The target is a hemerythrin family protein from Comamonadaceae bacteria. Its site is a helical surface where methionine and aromatic side chains lie among charged and polar ones, and the binder is a nanobody that reaches it with all three CDR loops.

The target sequence is: MNIEWKDSYLVGDGRIDSQHRHLFKLADLVVNAPDQNEFRLAAMQLYGYMRTHFADEEILMRTSNYPAYHEHQQLHNELLTRFNAISHSFAQGVWNKDEILAFMTTWLLEHIGQEDAKIAAYIRQQSP

The starting nanobody is: QVQLQESGGGLVQAGGSLRLSCAASGNTSDIYVSGWYRQAPGKEREFVASIFLEWFTEYADSVKGRFTISRDNAKNTVYLQMNSLKPEDTAVYYCAVIVAGTGYYGLEYAYWGQGTQVTVSS

Residues are numbered sequentially along each chain, without an antibody scheme. All structures and binding effects here are model predictions, so experiments might disagree. Each design is made from, and compared with, the best so far, called the parent.

What happens to binding with D30N and F56T? The binder's Asp30 forms a salt bridge with target Arg51, while Phe56 rests against target Phe39, Arg40, Ser87, Phe90 and Ala91. Predicted binding gets much weaker, so the parent stays. No reliable bound arrangement emerges, and either the lost charge or the lost hydrophobic bulk could be responsible.

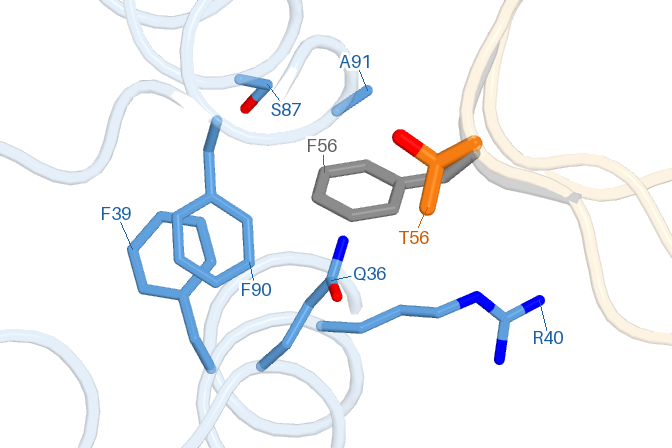
F56T is overlaid on the parent's pose, with the old side chain gray, the new one orange and target residues, including Arg40 and Phe90, blue. Dashes in these pictures mark polar contacts in a single prediction; the text counts only contacts that most of the models share.

Is S50Q, which replaces a serine hydrogen-bonded to target Arg40, an improvement or a regression? A large predicted regression, and it is dropped. The nanobody finds no convincing position, perhaps because glutamine is too long for this space.

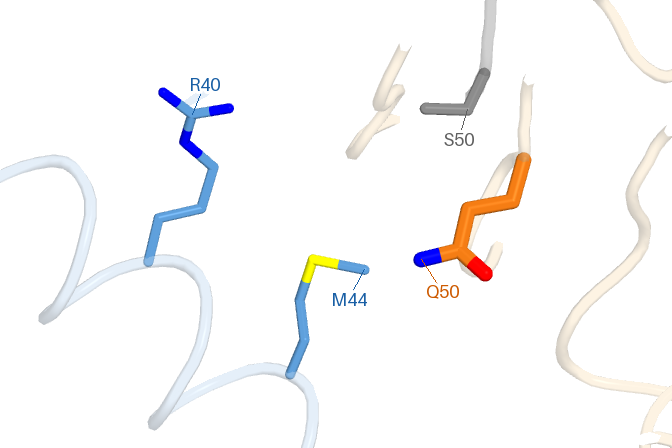
S50Q is shown beside target Arg40 and Met44.

What's the verdict on V33Q, at a CDR1 valine lying against target Met44? Strongly detrimental in the model, so valine stays. The complex can't be placed with confidence, but a polar amide is plausibly a poor partner for greasy methionine.

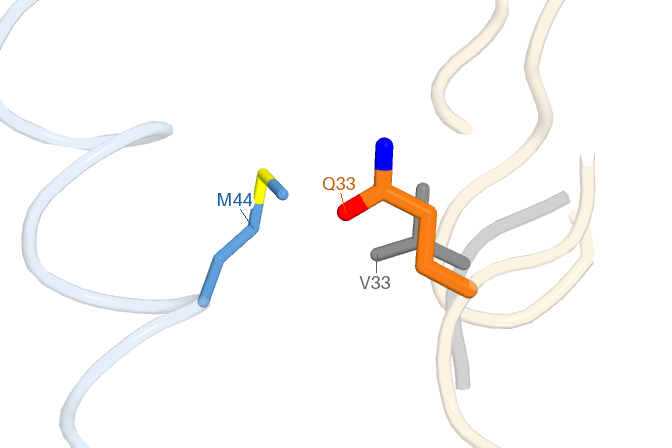
V33Q is shown beside target Met44.

How do Y32H and G101Y change affinity? The binder's Tyr32 covers target Tyr47 and Gly48, and the Gly101 backbone hydrogen-bonds to target Thr52. They are expected to lower it sharply, and neither is kept. With no dependable structure, both the smaller ring at 32 and crowding at 101 remain suspects.

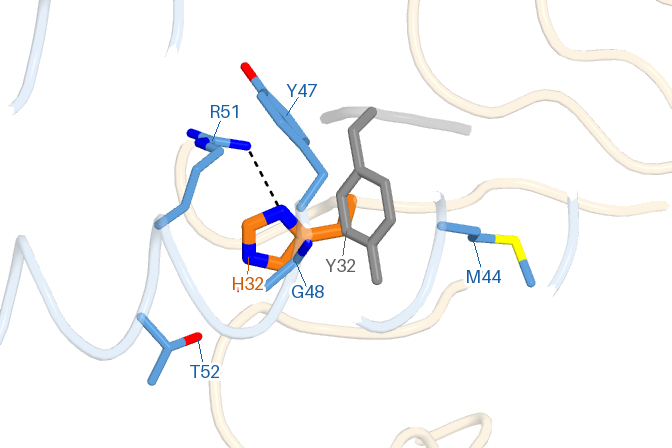
Y32H appears with target Tyr47, Gly48 and Arg51.

Does Y32K alone, replacing that same ring over target Tyr47 and Gly48, strengthen or weaken the complex? It greatly weakens the modelled complex and is discarded. No clear binding mode remains. Glycine leaves an open patch on a helix, which a broad ring probably covers better than a flexible, charged lysine.

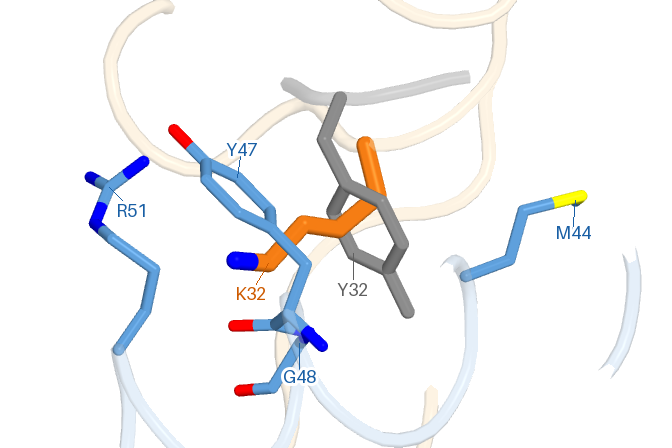
Y32K is overlaid on the parent's pose near target Tyr47 and Gly48.

What if we go with W55F and F56L? In CDR2, Trp55 touches target His88 and Ala91, and Phe56 occupies the patch around target Arg40 and Phe90. Predicted binding is roughly unchanged, and the parent stays. Phe55 keeps the tryptophan's partners, while Leu56 meets target Arg40, Phe90 and Ala91 and hydrogen-bonds to Arg40 through the backbone. Binder Phe52 also reaches target Phe83. Somewhat smaller hydrophobic residues seem adequate here.

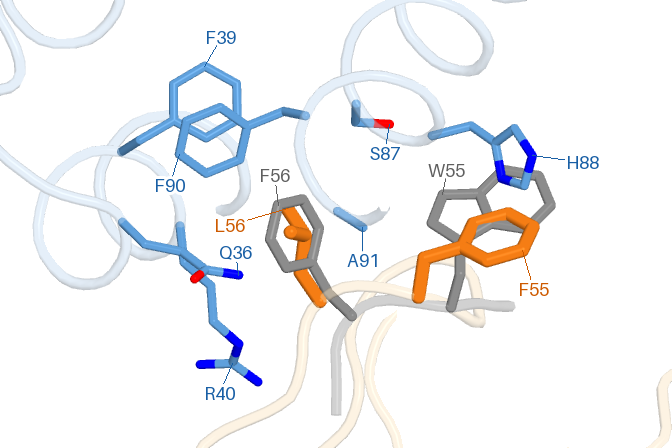
W55F and F56L appear with target Arg40, His88, Phe90 and Ala91.

Is T102S with Y105N a step forward or back? In CDR3, Thr102 has no lasting target contact, while Tyr105 leans on target Tyr49 and Thr52. A predicted step forward, and this becomes the parent. Ser102 still has no steady partner and Asn105 only grazes target Gln45, so the contacts don't explain the gain.

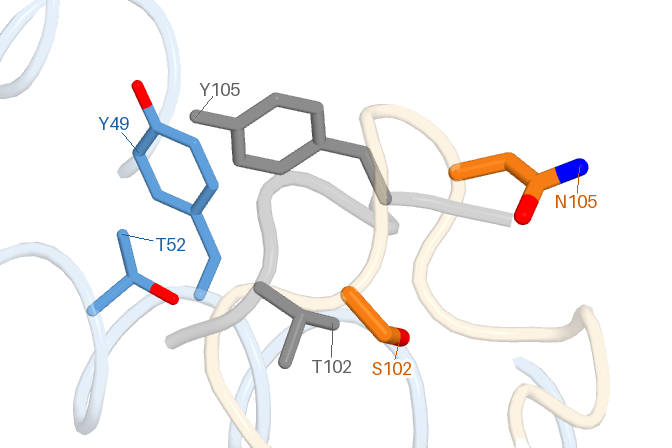
T102S and Y105N appear with target Tyr49 and Thr52.

What's the verdict on F52Y with W55R? The binder's Phe52 sits against target Ala43, Met44 and Tyr47, and Trp55 now touches target His88 and hydrogen-bonds to Asn84. The pair is computed to be highly detrimental and is dropped. No trustworthy complex results. A buried hydroxyl at 52 or a new charge at 55 might disturb these largely nonpolar contacts.

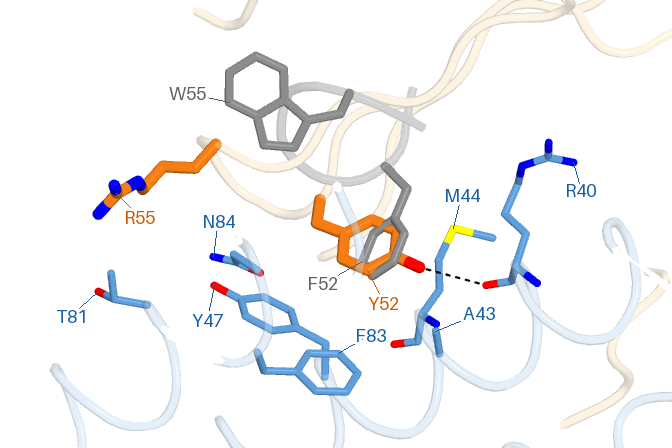
F52Y and W55R appear with target Ala43, Met44, Tyr47 and Asn84.

What do L53D and F56L do to affinity? In this parent, Leu53 contacts target Tyr47 and Asn84, and Phe56 contacts target Gln36, Phe39, Arg40 and Phe90. Predicted affinity falls steeply, so the parent stands. The binding geometry is unresolved. Since Leu56 was tolerated earlier, burying aspartate's charge is the likelier problem, though L53D isn't tested alone.

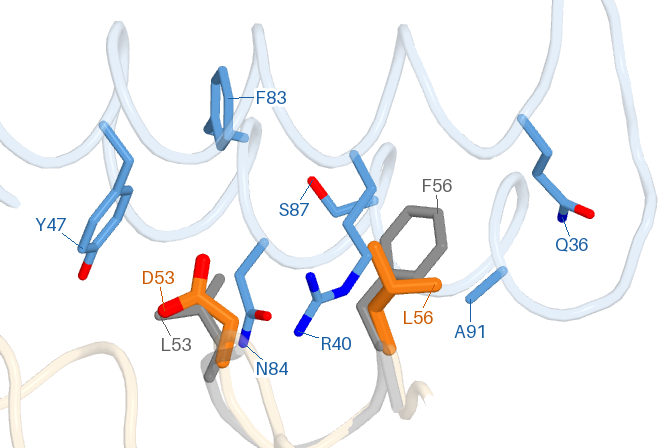
L53D and F56L are overlaid on the parent's pose near target Arg40, Tyr47 and Asn84.

Do F56I and E58D tighten or loosen the complex? Both binder residues lie against target Arg40, Phe56 within the patch just described and Glu58 through a salt bridge. They tighten it in the model, giving a new parent. Ile56 fits against target Arg40, Ser87 and Phe90, and Asp58 keeps the bridge. Binder Leu53 gains target Phe83, while Ser50 loses its hydrogen bond to Arg40. Shorter side chains may let CDR2 settle better, but neither mutation can claim sole credit.

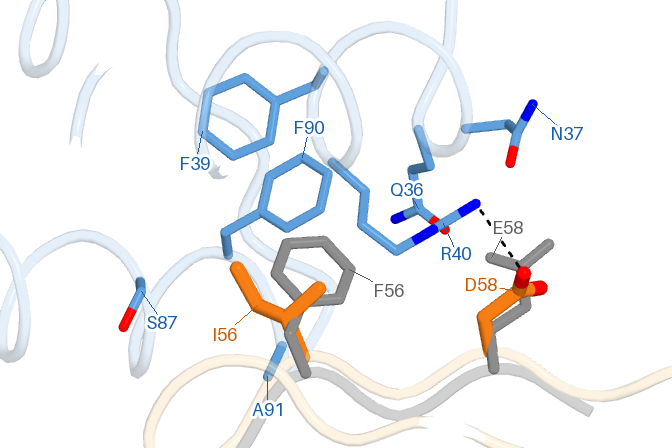
F56I and E58D appear with target Arg40, Ser87 and Phe90.

What happens with N105Y, which returns tyrosine to a position where asparagine has no steady contact? Predicted binding improves, and this design becomes the parent. Tyr105 again lies on target Tyr49 and Thr52, and now hydrogen-bonds to target Asp56. Binder Ser102 also bonds to that aspartate, and the Tyr104 backbone to Thr52. The ring may organize CDR3 in this background, even though the earlier design that removed it also scored a gain.

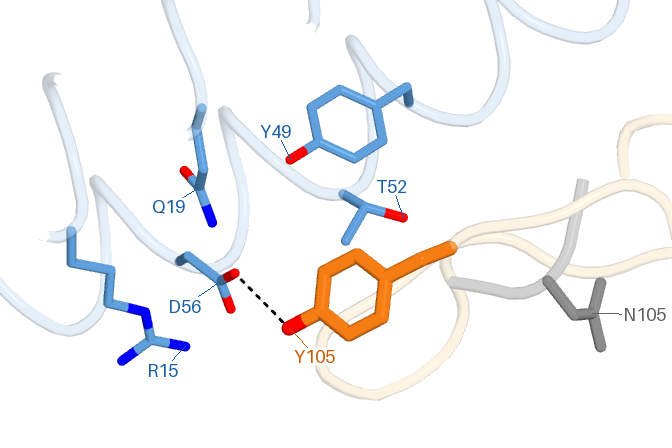
N105Y appears with target Tyr49, Thr52 and Asp56.

Is V33N with A110G an improvement or a regression? The binder's Val33 touches target Met44, while Ala110 has no regular partner. A large computed regression, and neither is kept. Asn33 still meets Met44 and Gly110 gains no steady contact, so the contacts reveal little. A polar group beside methionine would echo V33Q, but glycine could also loosen CDR3.

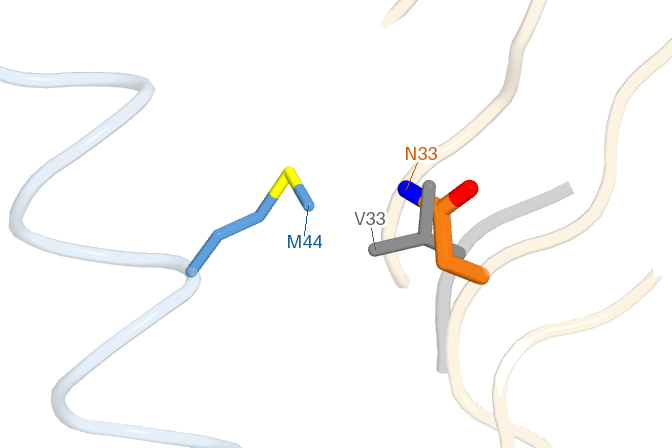
V33N is shown beside target Met44.

What's the verdict on D30W with I56N? The binder's Asp30 now only brushes target Arg51, while Ile56 sits against target Arg40, Ser87 and Phe90. Detrimental by prediction, so the parent stays. Trp30 lies on target Arg51 and Ala55, Asn56 touches Ala91, and both Asn56 and binder Ser50 hydrogen-bond to Arg40. However, the binder's Asp58 loses its salt bridge, and Phe52 and Leu53 leave target Phe83. The new contacts apparently fail to repay those losses.

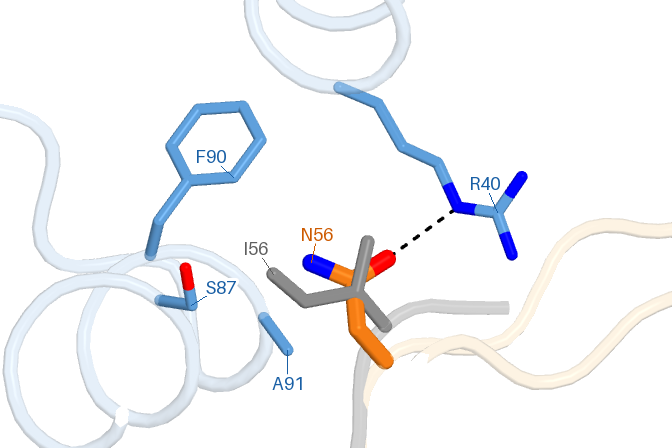
I56N appears with target Arg40, Ser87, Phe90 and Ala91.

How does D58N, at the aspartate salt-bridged to target Arg40, change affinity? It is expected to lower it greatly, so aspartate stays. Asn58 still touches Arg40, but the bridge is gone. Binder Leu53 loses target Phe83, and Ser102 and Tyr104 lose their hydrogen bonds, although Tyr105 picks up target His22. Because asparagine nearly matches aspartate in shape, this single mutation points to the charge as what matters.

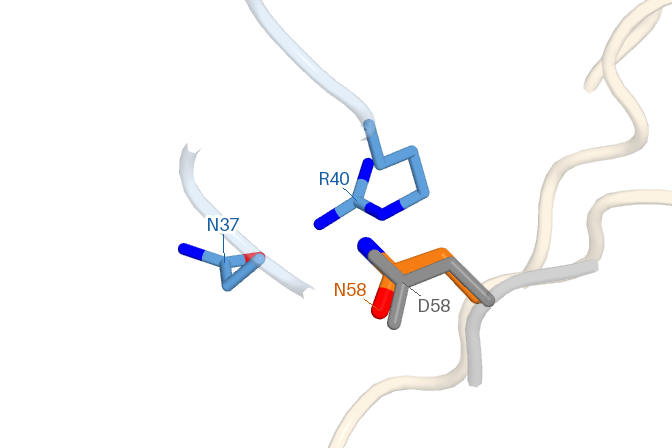
D58N is shown beside target Asn37 and Arg40.

Do D30N and A100F strengthen or weaken the complex? The binder's Asp30 skims target Arg51, and Ala100 rests against it. They weaken the predicted complex severely and are dropped. Asn30 remains marginal and Phe100 reaches target Arg51 and Thr52, but binder Ser102, Tyr104 and Tyr105 all lose their hydrogen bonds. The bulky ring may displace CDR3, though the lost charge at 30 could contribute.

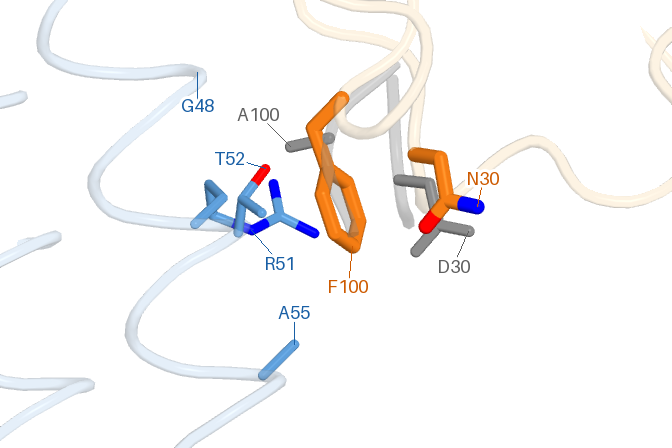
D30N and A100F appear with target Arg51, Thr52 and Ala55.

What happens to binding with S50Q and W55D? The binder's Ser50 now hardly reaches target Arg40, while Trp55 spans target Ser87, His88 and Ala91. Modelled binding gets much weaker, and the parent stays. There is no credible bound structure to inspect. S50Q was already damaging alone, and trading a broad ring for a small acid may add to the cost.

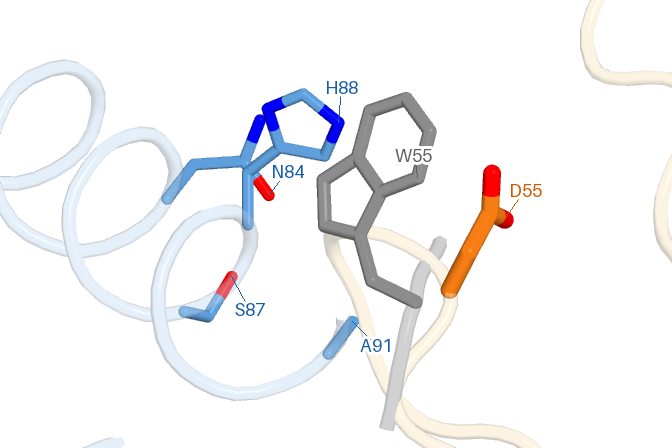
W55D is overlaid on the parent's pose near target Ser87, His88 and Ala91.

Is I31L with Y32F better or worse than the parent? The binder's Ile31 has no consistent target contact, and Tyr32 still covers target Tyr47 and Gly48. Far worse in predicted binding, so neither is kept. The nanobody's placement becomes uncertain, leaving no contacts to explain why. Tyrosine's hydroxyl may matter, or isoleucine may help shape CDR1.

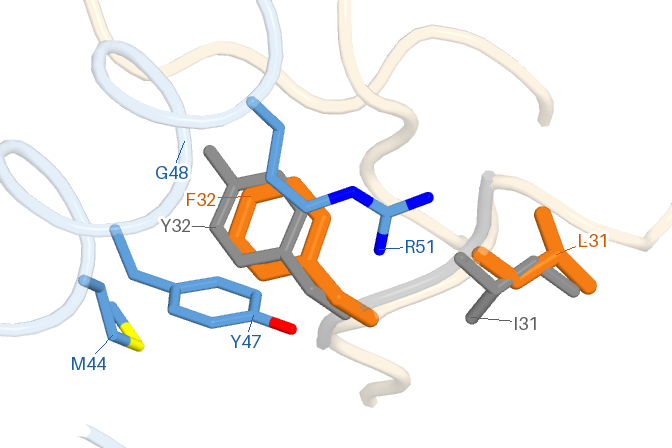
I31L and Y32F appear with target Met44, Tyr47, Gly48 and Arg51.

The best design overall is the one made by N105Y, which differs from the start by F56I, E58D and T102S. Its predicted binding is far better than the starting nanobody's, though confidence in its modelled interface is only moderate.

Its sequence is: QVQLQESGGGLVQAGGSLRLSCAASGNTSDIYVSGWYRQAPGKEREFVASIFLEWITDYADSVKGRFTISRDNAKNTVYLQMNSLKPEDTAVYYCAVIVAGSGYYGLEYAYWGQGTQVTVSS

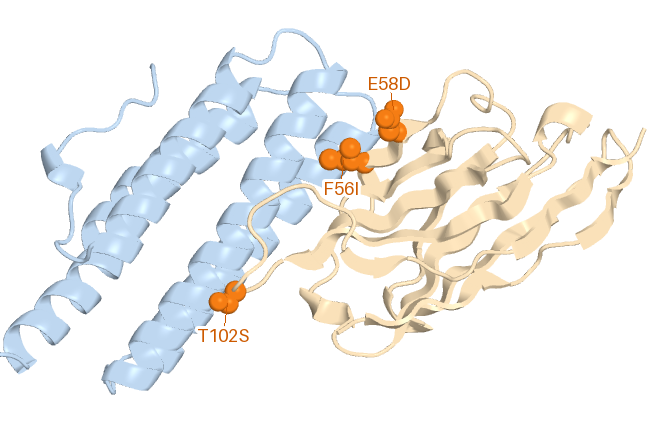
The final complex has the target in pale blue and the binder in pale orange, with side chains that differ from the start as orange spheres.

The predictions favor a binder with a hydrophobic center and well-placed polar contacts around it. Binder Val33, Phe52, Leu53 and Leu107 cover the region around target Met44, Tyr47 and Phe83, with Tyr32 over Tyr47 and Gly48. Binder position 55 suits an aromatic ring near target His88, and 56 a hydrophobic residue such as isoleucine against target Phe90. Position 58 needs a negative charge facing target Arg40. In CDR3, the favored arrangement keeps Ala100 and Gly101 small, with Ser102 and Tyr105 hydrogen-bonding to target Asp56 and the backbone to target Thr52.

The clearest things to avoid, each tested alone, are lysine at binder position 32, glutamine at 33 or 50, and a neutral amide at 58. Paired mutations also argue, less directly, against polar or charged replacements at 52, 53, 55 and 56, and against bulky rings at 100 or 101. In these predictions, extra contacts don't pay when they cost the Arg40 salt bridge or the CDR3 hydrogen bonds.